# Editing an antibody Fv against a Cytophagales TPR repeat protein

The target was a TPR repeat protein from Cytophagales.

Target sequence: MNSSRLNQLLKFLQEDPNDPFTIYALATEYKTHDASKSRMYFEKLLKDHPDYLPTYYHVAQLYMALGLKQQAEESFLKGIDLAKTQNNSLALRELQNAYNEFLFDDE

Starting Fv, with heavy (HC) and light (LC) chains each numbered sequentially: VH: QVQLVQSGAEVKKPGASVKVSCKAFGYNLGNNTLHWVRQAPGQGLEWVGWIFPGIGFINYAQKFQGRVTMTRDTSISTAYMELSRLRSDDTAVYYCARASVRLRAFTIWGQGTMVTVSS VL: DIQMTQSPSSVSASVGDRVTIACRASESIDNNLNWYQQRPGKAPQLLIYAASNLKSGVPSRFSGSGSGTDFTLTINSLQPEDFATYYCQQFGENLLTFGGGTKLEIK

All structures and binding outcomes here were predicted by computation rather than measured.

## 1. HC Asn32Arg/Gly56Leu

In the starting template, HC Asn32 only grazed the target's Glu107, and HC Gly56 its Lys31 and Thr32. The predicted effect of the edits on binding was favorable, and this candidate became the template.

HC Arg32 formed a salt bridge with target Glu107, HC Leu56 rested against target Thr32, and HC Thr33 traded packing on target Ala65 for a hydrogen bond to its backbone. Both edits turned marginal contacts into definite ones, so either may have helped.

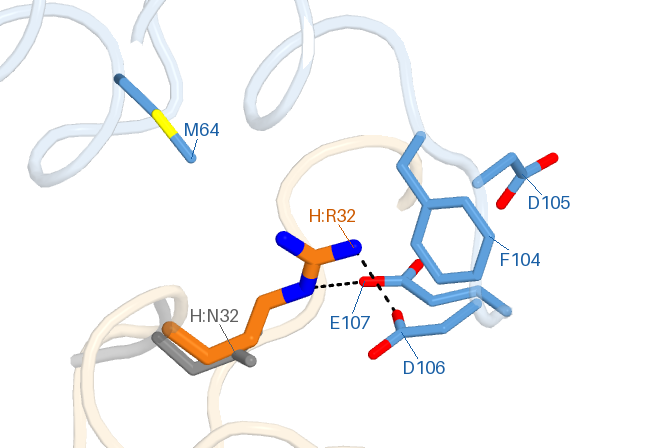
HC Asn32Arg near target Asp105, Asp106 and Glu107, with the old side chain gray, the new one orange and target residues blue. These views use one predicted model apiece and draw its polar contacts as dashes; a bond that most other predictions lack is treated as absent in the text.

## 2. HC Ser100Tyr/LC Asn94Thr

HC Ser100 hydrogen-bonded to target Glu107, and LC Asn94 to target Ser36. Much weaker binding was computed for this pair, and the template was kept.

HC Tyr100 lay against target Glu107 and bonded to its backbone, while LC Thr94 made only packing contacts, with target Ser36 and Leu66. Neighboring LC Glu93 lost its salt bridge to target Arg39. The polar losses may have outweighed the added packing.

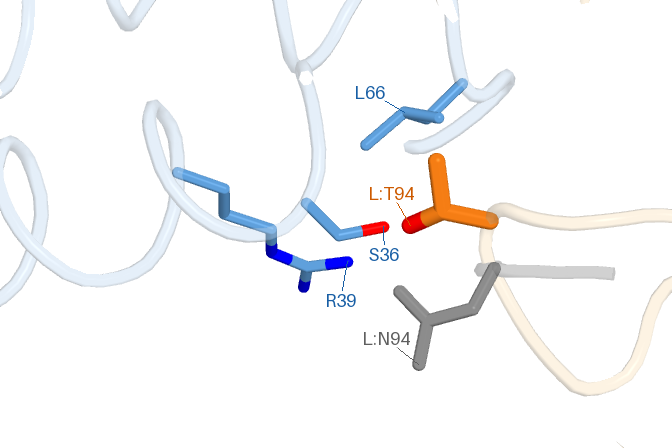
LC Asn94Thr beside target Ser36, Arg39 and Leu66.

## 3. HC Ile58Thr/LC Phe91Leu

HC Ile58 made backbone-to-backbone hydrogen bonds with target Lys31 and Ala35 and leaned on Thr32; LC Phe91 brushed target Leu66. Predicted affinity fell sharply relative to the template, and neither edit was retained.

HC Thr58 bonded to the target backbone at Lys31 and Thr32 but lost the Ala35 bond and the Thr32 packing. LC Leu91 made no lasting contact. Reduced nonpolar contact was a plausible cost, which two new salt bridges elsewhere did not repay.

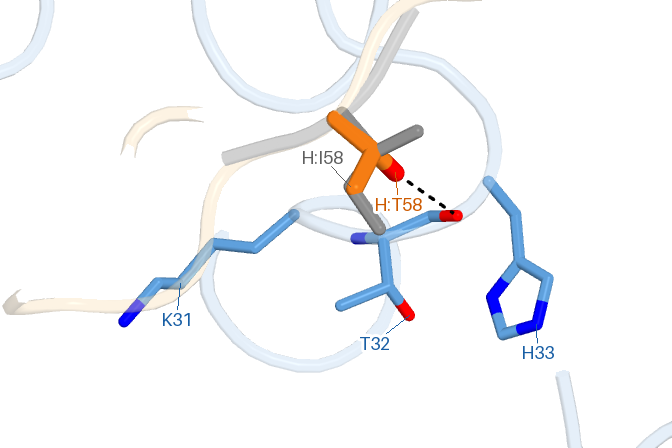
HC Ile58Thr beside target Lys31, Thr32 and His33.

## 4. HC Arg32Lys/Ile55His

HC Arg32 paired with target Glu107. HC Ile55 lay against target Tyr57, His58 and Gln61, its backbone bonded to Lys31. The calculations indicated that the edits were roughly neutral toward complex formation, so the template stood.

HC Lys32 formed salt bridges with target Asp105 and Glu107. HC His55 kept the packing and hydrogen-bonded to target Lys31 and His58, but HC Asn31 lost its bond to target Glu101. Gains and losses apparently balanced.

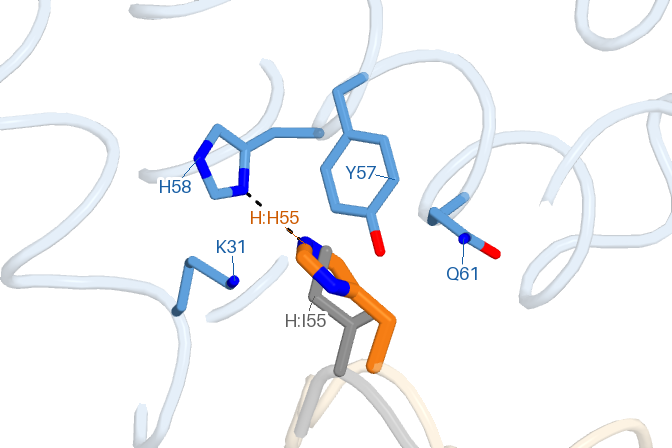
HC Ile55His among target Lys31, Tyr57, His58 and Gln61.

## 5. HC Asn31Lys/Ile55Leu

HC Asn31 touched and hydrogen-bonded to target Glu101, while HC Ile55 covered target Tyr57, His58 and Gln61. As modelled, this candidate's affinity seemed far lower than the template's, and it was dropped.

HC Lys31 still touched target Glu101, but lost the hydrogen bond and formed no salt bridge despite its complementary charge. HC Leu55 no longer reached target His58. Either loss could have contributed.

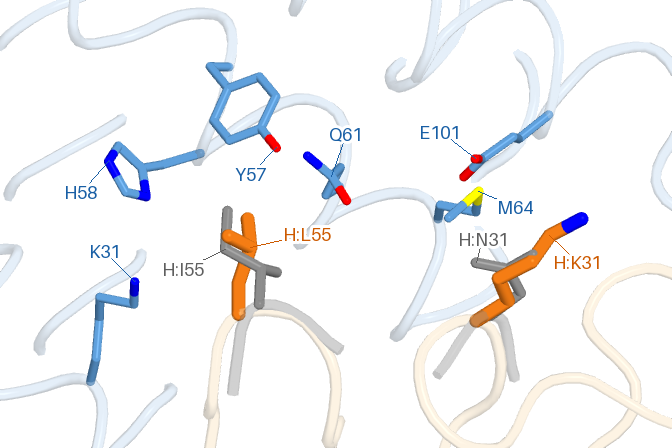
HC Asn31Lys/Ile55Leu with target Lys31, Tyr57, His58, Gln61 and Glu101.

## 6. HC Trp50Met/Ile55Asn

HC Trp50 spanned the target's helical residues Ala35, Ala65 and Leu66, and HC Ile55 met its Tyr57, His58 and Gln61. The edited binder was predicted to grip the target far less tightly, leaving the template unchanged.

HC Met50 only skimmed target Ala65 and Leu66. HC Asn55 hydrogen-bonded to target Lys31 and His58 but packed against Gln61 alone. Losing the broad indole ring from a nonpolar patch probably hurt, although its effect was not isolated.

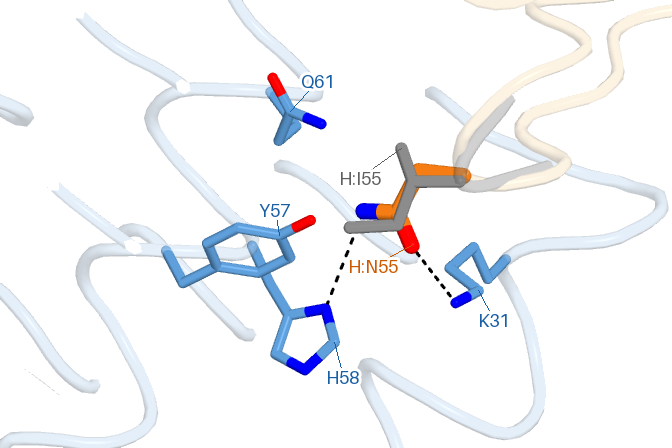
HC Ile55Asn among target Lys31, Tyr57, His58 and Gln61.

## 7. HC Leu56Ser/Ile58Phe

Both original side chains rested on target Thr32, and HC Ile58 also bonded to the target's backbone. The computed effect on binding was severely detrimental, and the edits were discarded.

The complex could not be modelled reliably, so no contacts explained the result. Removing one aliphatic side chain and enlarging the other may have spoiled the fit around target Thr32.

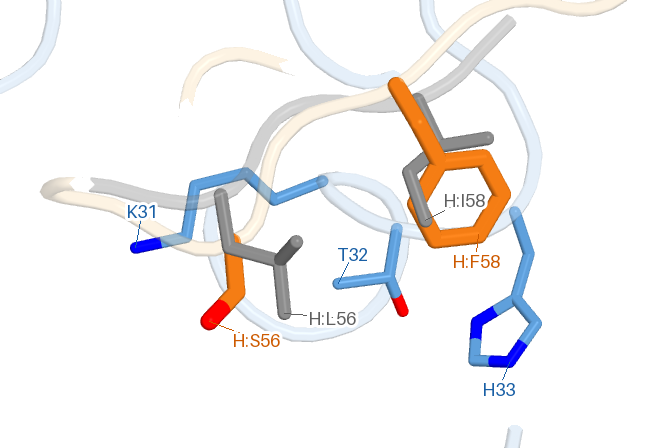
HC Leu56Ser/Ile58Phe with target Lys31, Thr32 and His33.

## 8. HC Phe52Leu/Asn59Ser

HC Phe52 covered target Met64 and Ala65, while HC Asn59 touched target Ala35 and bonded to its backbone. Computation gave much weaker binding, so the template remained.

HC Leu52 reached only target Ala65, and HC Ser59 scarcely met target Ala35. HC Asn31 and HC Thr33 also lost their hydrogen bonds. Both replacements were probably too small to span the original distances.

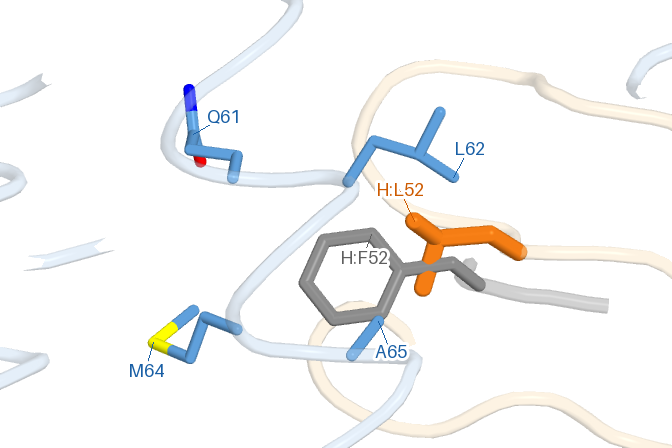
HC Phe52Leu near target Gln61, Leu62, Met64 and Ala65.

## 9. HC Ile55Glu/LC Asn32Ala

HC Ile55 packed against target Tyr57, His58 and Gln61 but offered Lys31 only a backbone hydrogen bond; LC Asn32 had no stable contact. Predicted affinity rose, and both edits entered the template.

HC Glu55 formed a salt bridge with target Lys31 and a hydrogen bond with His58, still touching Tyr57 and Gln61. LC Ala32 stayed out of contact, making the new charge pair the likelier cause. The earlier histidine and asparagine had bonded to the same partners without supplying a negative charge.

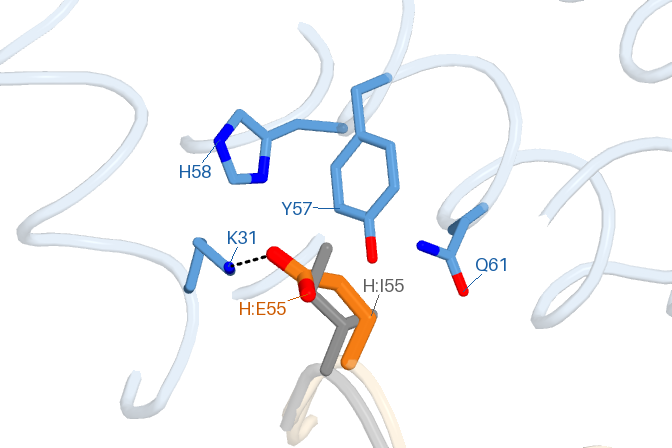
HC Ile55Glu among target Lys31, Tyr57, His58 and Gln61.

## 10. HC Thr33Val/Ser100Lys

HC Thr33 hydrogen-bonded to the backbone of target Ala65, and HC Ser100 to target Glu107. The calculations indicated that these edits strongly disfavored complex formation, and neither was kept.

No trustworthy binding geometry emerged. Each edit removed a hydroxyl group, which suggested, without establishing, that one or both hydrogen bonds mattered.

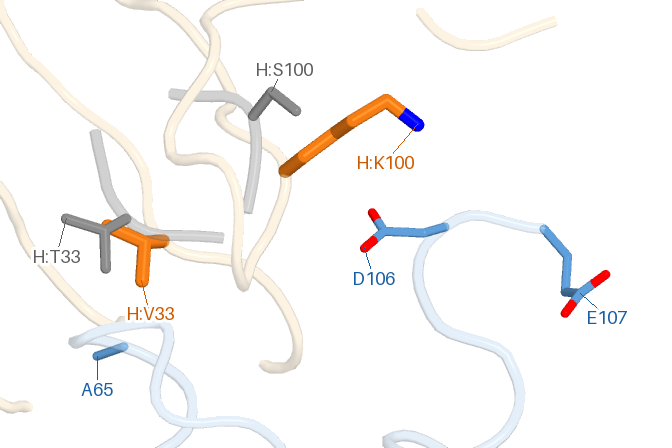
HC Thr33Val/Ser100Lys with target Ala65, Asp106 and Glu107.

## 11. HC Ala99Leu/Val101Leu/Phe106Leu/LC Asn94Ala

HC Val101 touched target Gly67 and Lys69, its backbone bonded to Glu107. HC Ala99 grazed target Glu107, HC Phe106 had no persistent contact, and LC Asn94 now rested on target Ser36. This candidate's modelled affinity appeared higher than the template's, and all four edits were carried forward.

HC Leu101 kept the valine's contacts and added target Met64 and Phe102, while LC Ala94 met target Ala35 and Ser36. HC Leu99 made only glancing contacts and HC Leu106 no steady ones. HC Arg32 and HC Arg98 gained salt bridges to target Asp106, though a few polar contacts were lost. The longer nonpolar reach of HC Leu101 was a plausible contributor, inseparable from the other edits.

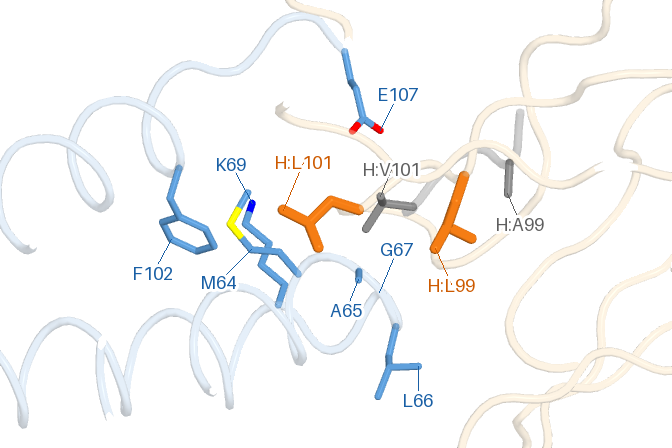
HC Ala99Leu/Val101Leu near target Met64, Gly67, Lys69, Phe102 and Glu107.

## 12. HC Ile58Arg/Leu101Thr

HC Ile58 bonded to the backbone of target Lys31 and touched Thr32; HC Leu101 nestled among target Met64, Gly67, Lys69 and Phe102. This form was predicted to hold the target less tightly and was set aside.

HC Arg58 preserved its contacts and added a bond to the backbone of target Thr32. HC Thr101 gained a hydrogen bond to target Glu107 but packed only against Gly67. The extra bonds apparently could not replace the lost nonpolar contact.

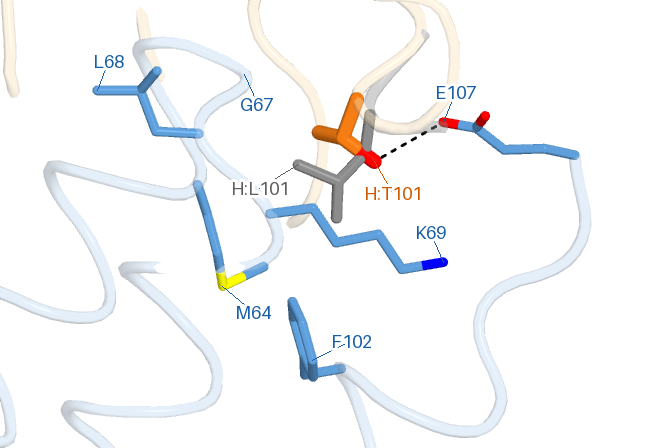
HC Leu101Thr near target Met64, Gly67, Lys69, Phe102 and Glu107.

## 13. LC Asn31Ile/Leu95Asp

Neither original residue touched the target consistently. The predicted effect on binding was essentially neutral, and the template was kept.

Neither replacement engaged the target, which probably explained the indifference. HC Arg32 lost its bridge to target Asp106, and LC Ala94 its contact with target Ala35, at no evident cost.

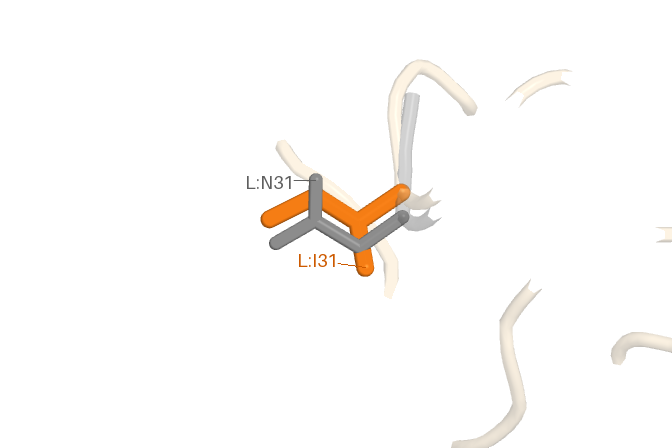
LC Asn31Ile, with no target residue near enough to be drawn.

## 14. HC Gly26Ala/Phe52Tyr

HC Gly26 had no regular target contact, whereas HC Phe52 lay on target Met64 and Ala65. Computed binding was practically unaltered, and the edits were not adopted.

HC Tyr52 kept that packing and also touched and hydrogen-bonded to target Gln61; HC Ala26 just reached target Asp106. The aromatic ring seemed sufficient, perhaps because the hydroxyl's new bond only repaid its removal from water.

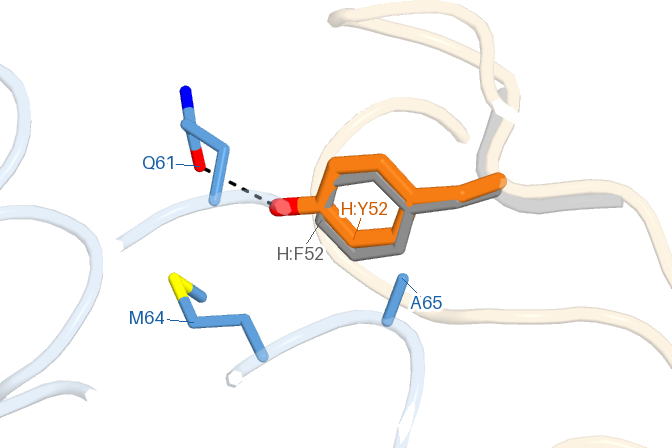
HC Phe52Tyr beside target Gln61, Met64 and Ala65.

## 15. HC Phe57Trp/Leu101Lys

HC Phe57 sat against target Lys31, Gln61 and Leu62, and HC Leu101 against target Met64, Gly67, Lys69 and Phe102. Predicted affinity fell steeply, and the template stood.

HC Trp57 exchanged target Gln61 for Phe42 and His58. HC Lys101 formed a salt bridge with target Asp105 but packed only against Gly67, as threonine had. The repeated loss of packing suggested a shared cause, though the bulkier tryptophan may also have contributed.

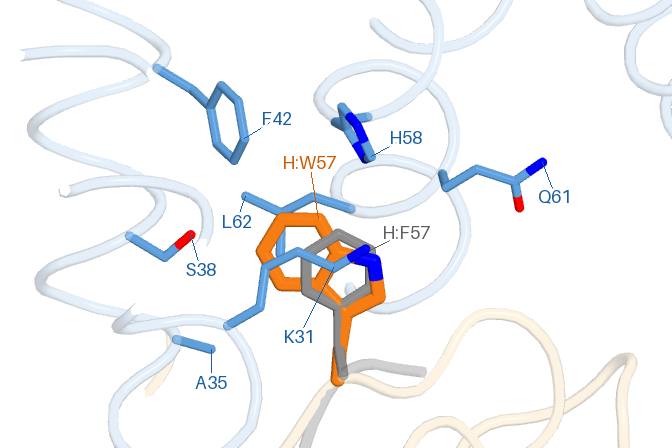
HC Phe57Trp among target Lys31, Phe42, His58, Gln61 and Leu62.

## The final design and what the target favors

Candidate 11 was the best overall, with a confidently modelled interface and far better predicted binding than the start. It carried HC Asn32Arg/Ile55Glu/Gly56Leu/Ala99Leu/Val101Leu/Phe106Leu and LC Asn32Ala/Asn94Ala.

Final sequence: VH: QVQLVQSGAEVKKPGASVKVSCKAFGYNLGNRTLHWVRQAPGQGLEWVGWIFPGELFINYAQKFQGRVTMTRDTSISTAYMELSRLRSDDTAVYYCARLSLRLRALTIWGQGTMVTVSS VL: DIQMTQSPSSVSASVGDRVTIACRASESIDNALNWYQQRPGKAPQLLIYAASNLKSGVPSRFSGSGSGTDFTLTINSLQPEDFATYYCQQFGEALLTFGGGTKLEIK

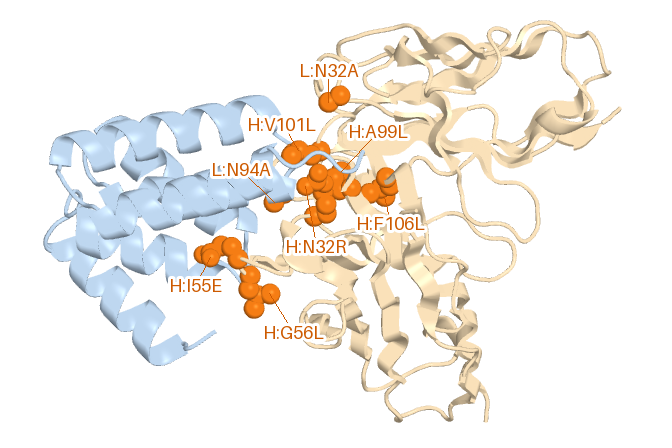
The final complex, with the target pale blue, the binder pale orange and side chains that differ from the start as orange spheres.

The predictions favor an interface carried by the heavy chain, although preferences at single positions are inferences because edits always came in groups. Its nonpolar core calls for aromatic rings at HC 50, 52 and 57 against the target's helices, aliphatic side chains at HC 56 and 58 over target Thr32, and leucine at HC 101 reaching target Met64 and Phe102.

Around that core, the predictions favor matched charges: glutamate at HC 55 facing target Lys31, and a positive residue at HC 32 facing the target's acidic tail. Compact hydrogen-bonding residues suit HC 31, 33, 59 and 100, and alanine fits at LC 94.

They argue against shrinking the aromatic residues, placing large side chains at HC 100, and making HC 58 or 101 polar. Candidates that gained hydrogen bonds or salt bridges while giving up core packing were repeatedly predicted to bind more weakly.